# Nanobody variants against a Micrococcaceae PadR regulator

The nanobody covered a surface of helices, strands and loops on the transcription regulator PadR N-terminal domain-containing protein from Micrococcaceae. Tyrosines lay on the helical side, and a tryptophan and basic residues on the strands. All structures and effects on binding below came from prediction, and none was measured.

Target: MPAETGGFPRYPGTWQRALLPMCLLAGLENGSNHGYALAKKLEERGFSPLKGATLYPALGKLEEAGYIRGAWKEGRGAPGRKVYALTASGRERLRTLRMLWDSFQSTVSRPHEQ

Starting nanobody: QVQLQQSGGGLVQAGGSLRLSCAASGRNFRIYETGWFRQAPGKEREFVGGISMITGRTTYADSVRGRFTISRDDAKATVYLQMNSLKPEDTAVYYCATQLVIEEDGKEEDEVIWGQGTQVTVSS

A model of the two together, with the target as the first chain:
């Protein structure tokens, strides 16, 4: 599905804010990255533009919880950036959140008839 | 536009102390991360230490842990590197680098900028 402009978000803002921690963990699943790149990847997938005032506190909370770790990495010919990677507990947390999301999505999408 | 101004370097004898400053100036910016780097003659640039402006957490390279301390003054948009128990091997040009967001006309732009560099020379 094509992404829309920032004036007409593809997904409800309340959903985006609630799921941001899981999406940040998922963005680190296949390798480390810096915060700006994570935000741009989410935007490419249909998130509204992610402001630094939302992004960096969310990353900070994940780091304080021990789900990600940051390290400064040297850039080739460019200033270094702080780069994040999942910890072992972060991978476990992501797995749990995905299972809970699958269950919750089913609950919300179907009438509870049984 | 946002600029970083470094200060506080110089010549000091081994065992001495220096404090480096990295002050940001400009309009409509917010700093999220600051790192300190150094480059000795004939060597590659290396990480010295960093601070998260969100959590206050600091990290240090092993070669300086216990001797260098990073602190900040948010009112002055300034980050400090306190260097104690200096050794001749600490002689280098020291750089600060910041990851920041500049807001202009309702849009945000992430940038990383360097300070101009400050020479620290530790004599034996």

Numbering runs sequentially along each chain, without an antibody scheme. Substituted residues always belong to the binder, and the incumbent is the best design so far.

1. E108→D shortened a CDR3 side chain that lay against target K51 and hydrogen-bonded to the G52 backbone. The variant ranked worse than the starting design. D108 kept both interactions, and binder I54 and V101 added packing on the target, so the contacts did not explain the decline.

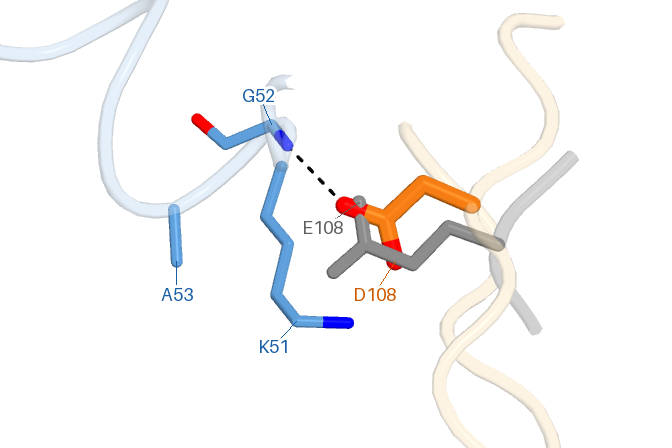
E108→D is shown beside target K51, G52 and A53, with the old side chain gray, the new one orange and target residues blue. Only one of the repeated predictions is pictured each time, with dashes for its possible hydrogen bonds; only those that persist from model to model count as bonds in the text.

2. E33→W, I54→W and Q99→W put a tryptophan in each CDR. E33 had packed on target W72, formed a salt bridge with K82 and hydrogen-bonded to Y84. I54 had touched target Y56, and Q99 had contacted W72, R81 and the K82 backbone. Predicted affinity decreased sharply, and no reliable pose emerged. Crowding and lost polar bonds were both plausible causes.

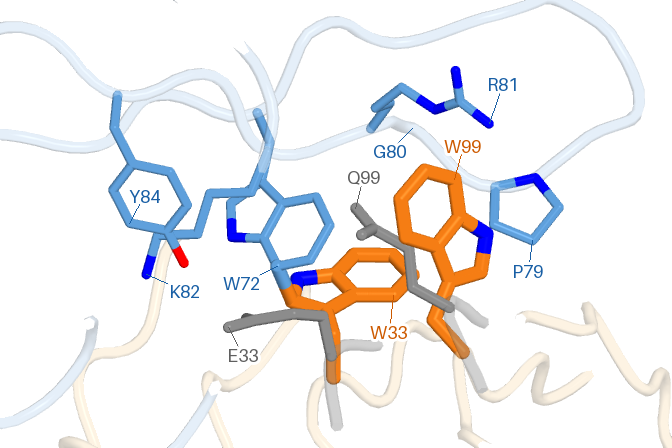
Q99→W and E33→W appear with target W72, P79, G80, R81, K82 and Y84.

3. I54→V trimmed the CDR2 residue on target Y56, while Q99→E charged the CDR3 residue beside target W72, R81 and K82. The pair was predicted to bind better and became the incumbent. V54 packed on target Y56 and P57. E99 gave up the W72 and K82 contacts but formed a salt bridge with R81. An acid plausibly suited this basic strand, though neither substitution was tested alone.

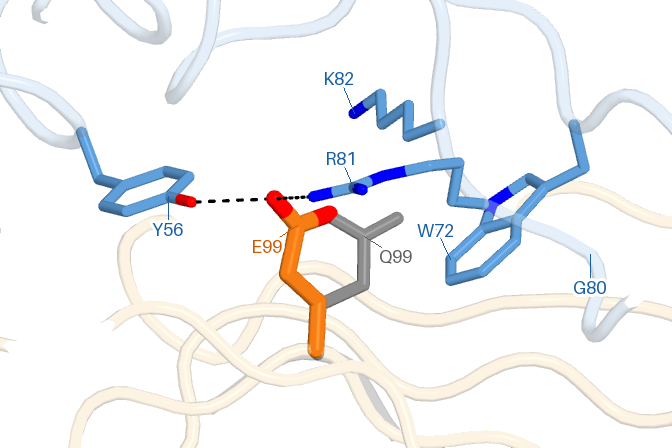
Q99→E is drawn with target Y56, W72, G80, R81 and K82.

4. E33→R reversed the charge facing target K82, E103→D shortened a CDR3 residue grazing target K51, and D110→S removed a CDR3 acid that packed on target Y36 and paired with R81. By the model, this variant was far less likely to bind, and its placement was uncertain. Two salt bridges had been forfeited, and R33 may have repelled the lysine.

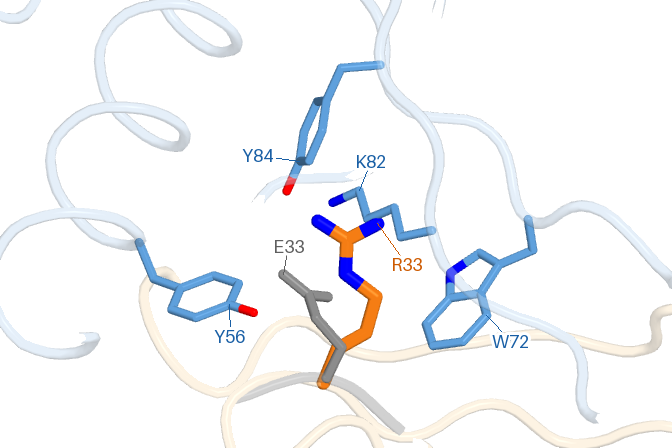
E33→R, laid onto the earlier design's pose, is shown with target Y56, W72, K82 and Y84.

5. Y32→P replaced a CDR1 ring that covered target G52, A53 and Y56 and hydrogen-bonded to the A53 backbone. I51→S changed a CDR2 residue at the fringe of target W72. The variant ranked far worse, with no dependable pose. Proline could supply neither the ring nor its hydroxyl, and serine may have weakened the nanobody's own packing.

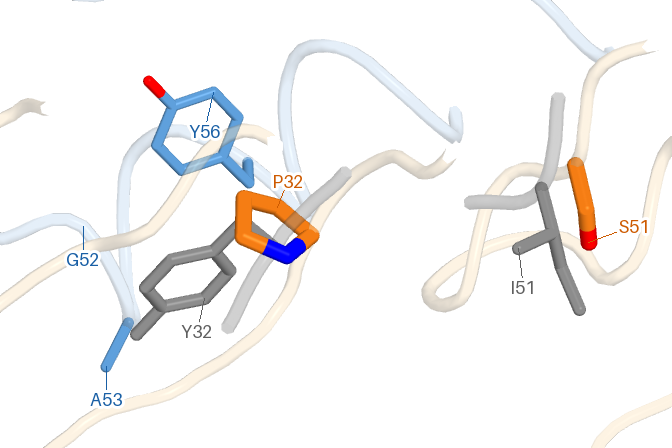
Y32→P and I51→S are shown with target G52, A53 and Y56.

6. Three substitutions fell in CDR1: Y32→F removed the hydroxyl near target A53, E33→G removed the partner of target K82, and G35→D added an acid at the edge of target W72. Predicted affinity fell steeply. The model could not settle on a pose, perhaps because neighboring polar anchors disappeared together.

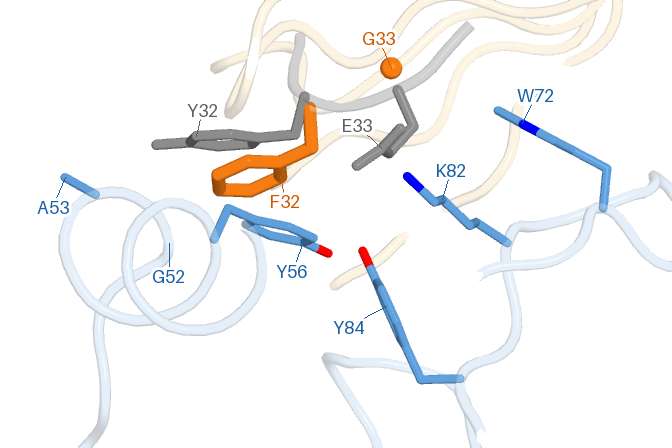
Y32→F and E33→G, laid onto the earlier design's pose, appear with target G52, A53, Y56, W72, K82 and Y84.

7. D110→G removed the CDR3 side chain that packed on target Y36 and formed a salt bridge with R81. Predicted affinity increased, and G110 was carried forward. Its backbone hydrogen-bonded to Y36, although that contact was marginal in later comparisons. The salt bridge was apparently dispensable, and glycine may have let the loop settle more comfortably.

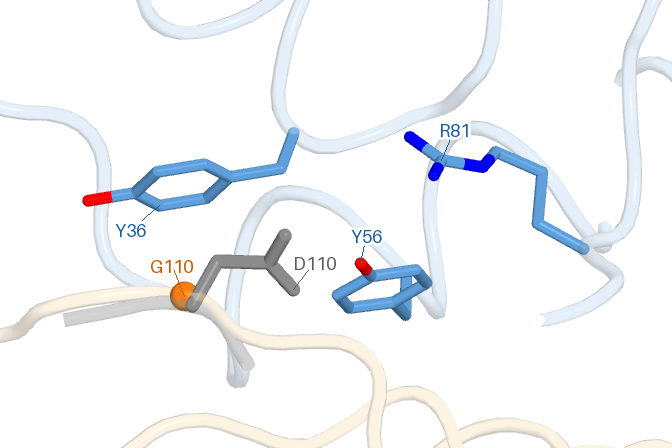
D110→G is drawn with target Y36, Y56 and R81.

8. E33→S shortened the residue contacting target W72, K82 and Y84, and T55→H enlarged a CDR2 residue that skimmed target G60 and E64. The result ranked far below the incumbent and lacked a trustworthy pose. Serine was probably too short to span E33's partners, though histidine may also have crowded the helix.

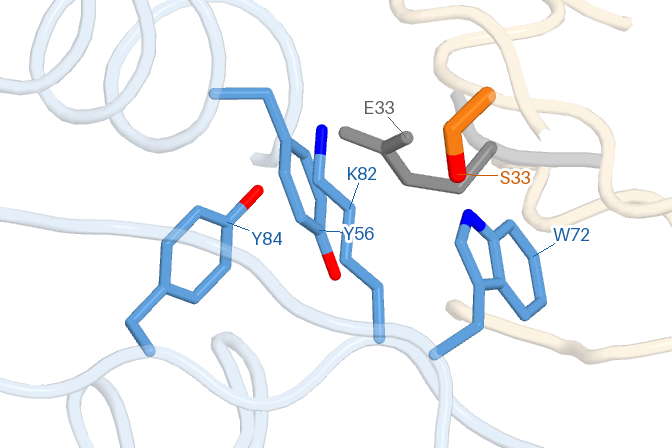
E33→S appears with target Y56, W72, K82 and Y84.

9. T34→G changed a CDR1 residue with only slight contact to target W72, and D105→E a CDR3 residue with no persistent target contact. V112→S made a CDR3 residue lying on target P79 and R81 polar. This variant was predicted to bind better, and all three substitutions were kept. S112 hydrogen-bonded to the target G80 backbone and still packed on R81, while G34 and E105 gained nothing. Binder E33, A97 and E99 added packing on target Y56, G80 and K82, respectively, suggesting a closer fit.

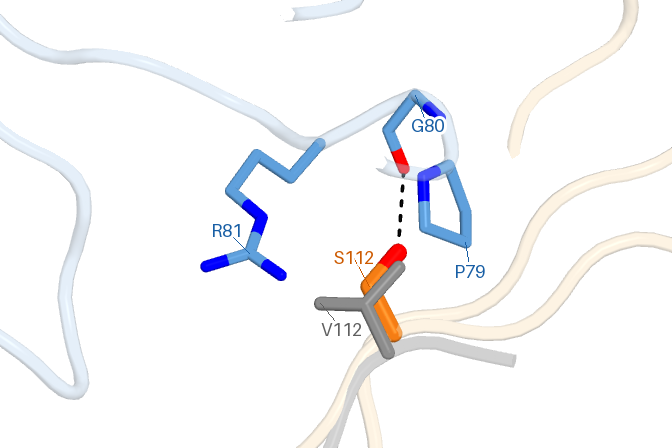
V112→S is shown with target P79, G80 and R81.

10. Y32→M replaced the ring on target G52, A53 and Y56, and G35→N added a side chain near target W72. The model judged binding far less likely. M32 kept G52 and Y56 but lost A53 and its hydrogen bond, and N35 hardly touched the target. Binder E33 lost its packing on target Y56, W72 and K82, so the disturbance seemed to spread through CDR1.

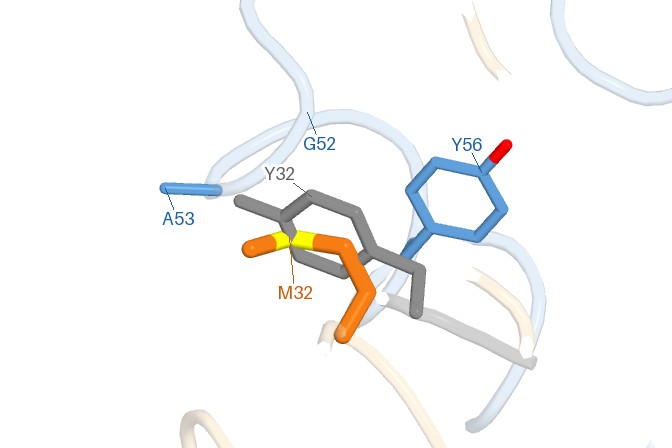
Y32→M is drawn with target G52, A53 and Y56.

11. E33→Q neutralized the residue paired with target K82, and G110→Y placed a ring where glycine had brushed target Y36. Predicted affinity was essentially unchanged, and the incumbent stayed. Q33 lost the salt bridge but retained its packing and the bond to target Y84. Y110 packed on target Y36, G52, L55 and Y56 and hydrogen-bonded to the L50 and G52 backbones. These gains may have offset the lost charge pair and the loss of binder S112's bond to target G80.

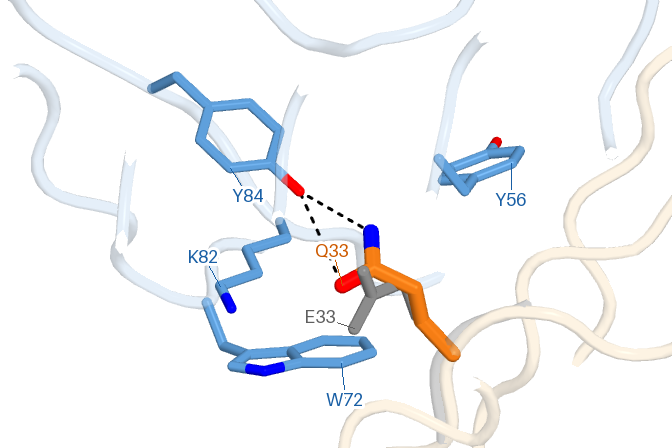
E33→Q appears with target Y56, W72, K82 and Y84.

12. G34→Y enlarged a CDR1 position that scarcely reached target W72. It ranked worse. The ring made no substantial target contact, while binder E33 left target Y56 and framework R45 lost its salt bridge with target E74. Binder E99 regained a salt bridge with target R81, but the added bulk probably disturbed the fit indirectly.

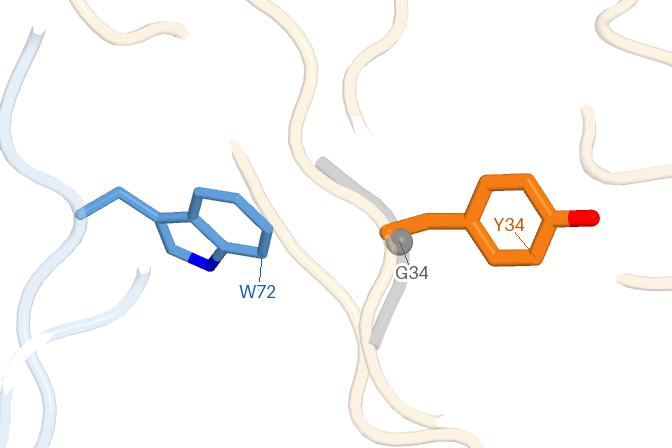
G34→Y is shown with target W72.

13. S112→V restored the original residue in place of the serine bonded to the target G80 backbone. The variant was predicted to bind far worse. V112 packed on target P79 and R81 but could not make that bond, and binder A97 lost contact with G80. This single reversal supported serine as an important part of the gain in variant 9, probably through its small size and hydroxyl.

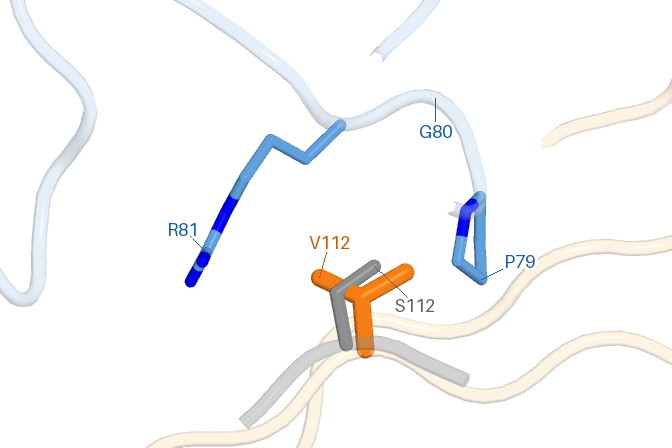
S112→V is drawn with target P79, G80 and R81.

14. G50→V added a branched side chain in CDR2, at the margin of target W72. Predicted affinity decreased greatly, and the pose shifted. V50 had no stable target contact. Binder E33 lost target Y56, W72 and Y84 and came close to the like-charged target E63. Glycine had apparently left room that the original pose required.

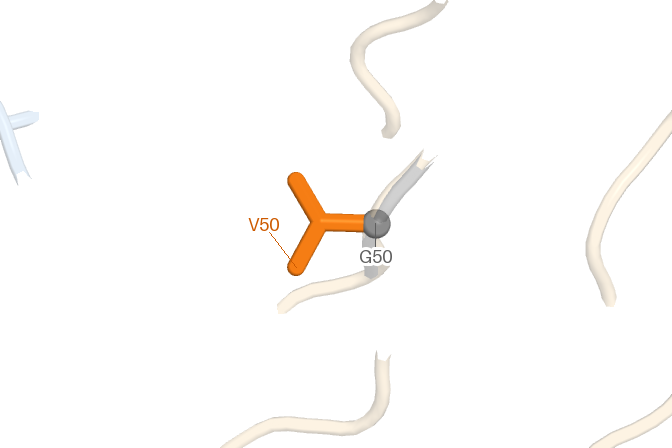
G50→V is shown with the old binder laid onto the new pose and no target residue close enough to draw.

15. G34→T restored threonine near target W72, M53→L changed a CDR2 residue without lasting target contact, and G110→E added an acid near target Y36. The variant ranked about level with the incumbent and was not adopted. E110 packed on Y36 and formed a salt bridge with target R81, while T34 and L53 added no contacts. Losses elsewhere, including binder E33's bond to target Y84, may have cancelled any benefit.

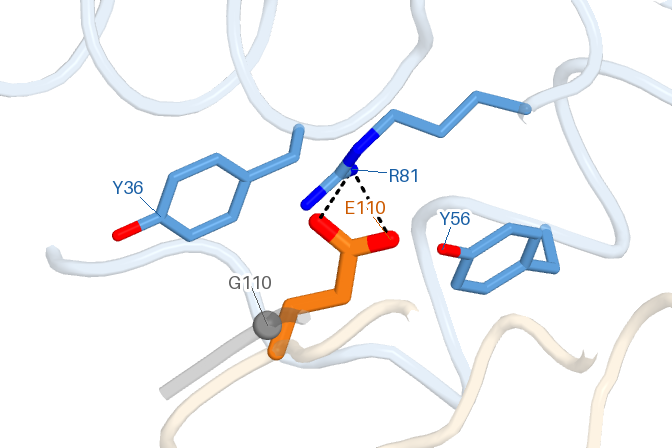
G110→E appears with target Y36, Y56 and R81.

16. G35→D added an acid beside target W72, R57→Y replaced the CDR2 salt-bridge partner of target E64, and A97→G removed the CDR3 methyl resting on target G80. By the model, binding became far less likely. D35 hydrogen-bonded to W72 and paired with target K82, but binder E33 lost its packing on both, suggesting competition. Y57 touched E64 without a charge pair, and G97 lost G80.

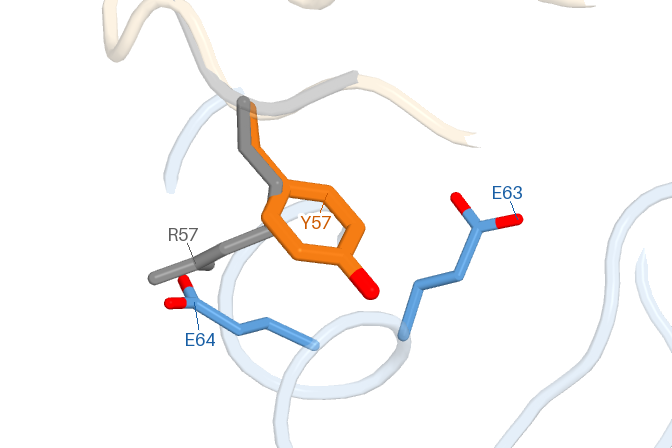
R57→Y is shown with target E63 and E64, with the old binder laid onto the new pose.

Variant 9 was the overall best, carrying T34→G, I54→V, Q99→E, D105→E, D110→G and V112→S. It ranked far better than the start, and its predicted interface was confident.

Final nanobody: QVQLQQSGGGLVQAGGSLRLSCAASGRNFRIYEGGWFRQAPGKEREFVGGISMVTGRTTYADSVRGRFTISRDDAKATVYLQMNSLKPEDTAVYYCATELVIEEEGKEEGESIWGQGTQVTVSS

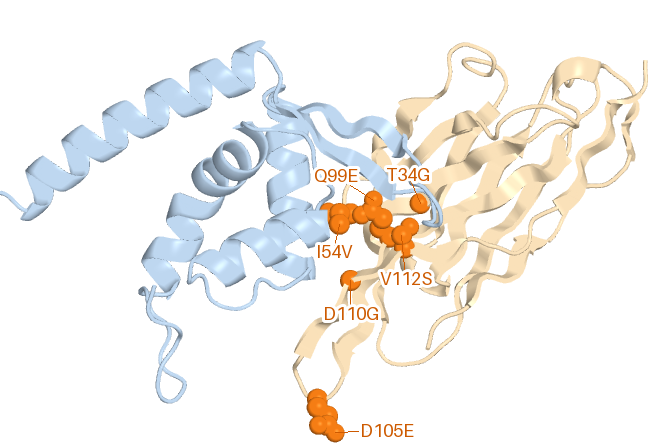
The whole final complex is shown with the target pale blue, the binder pale orange and side chains that differ from the start as orange spheres.

The predictions favored a tyrosine at binder position 32, covering target G52, A53 and Y56, and a long polar residue at 33, reaching target W72, K82 and Y84. Glutamate served there, and glutamine held level when accompanied by Y110. Every other replacement at these positions ranked far worse, though always alongside other substitutions. The clearest single preferences were serine over valine at binder 112, against the target G80 backbone, glycine over aspartate at 110, and glutamate over aspartate at 108.

The favored design also placed binder E99 against target R81 and K82, V54 on target P57, and F37 and F47 on target W72. Binder R45 and R57 paired with target E74 and E64. The predictions argued against bulk at binder 34 and 50 and, less directly, against replacing G35. These positions barely met target W72, yet variants that enlarged them to tyrosine, valine or a polar side chain, respectively, lost contacts elsewhere.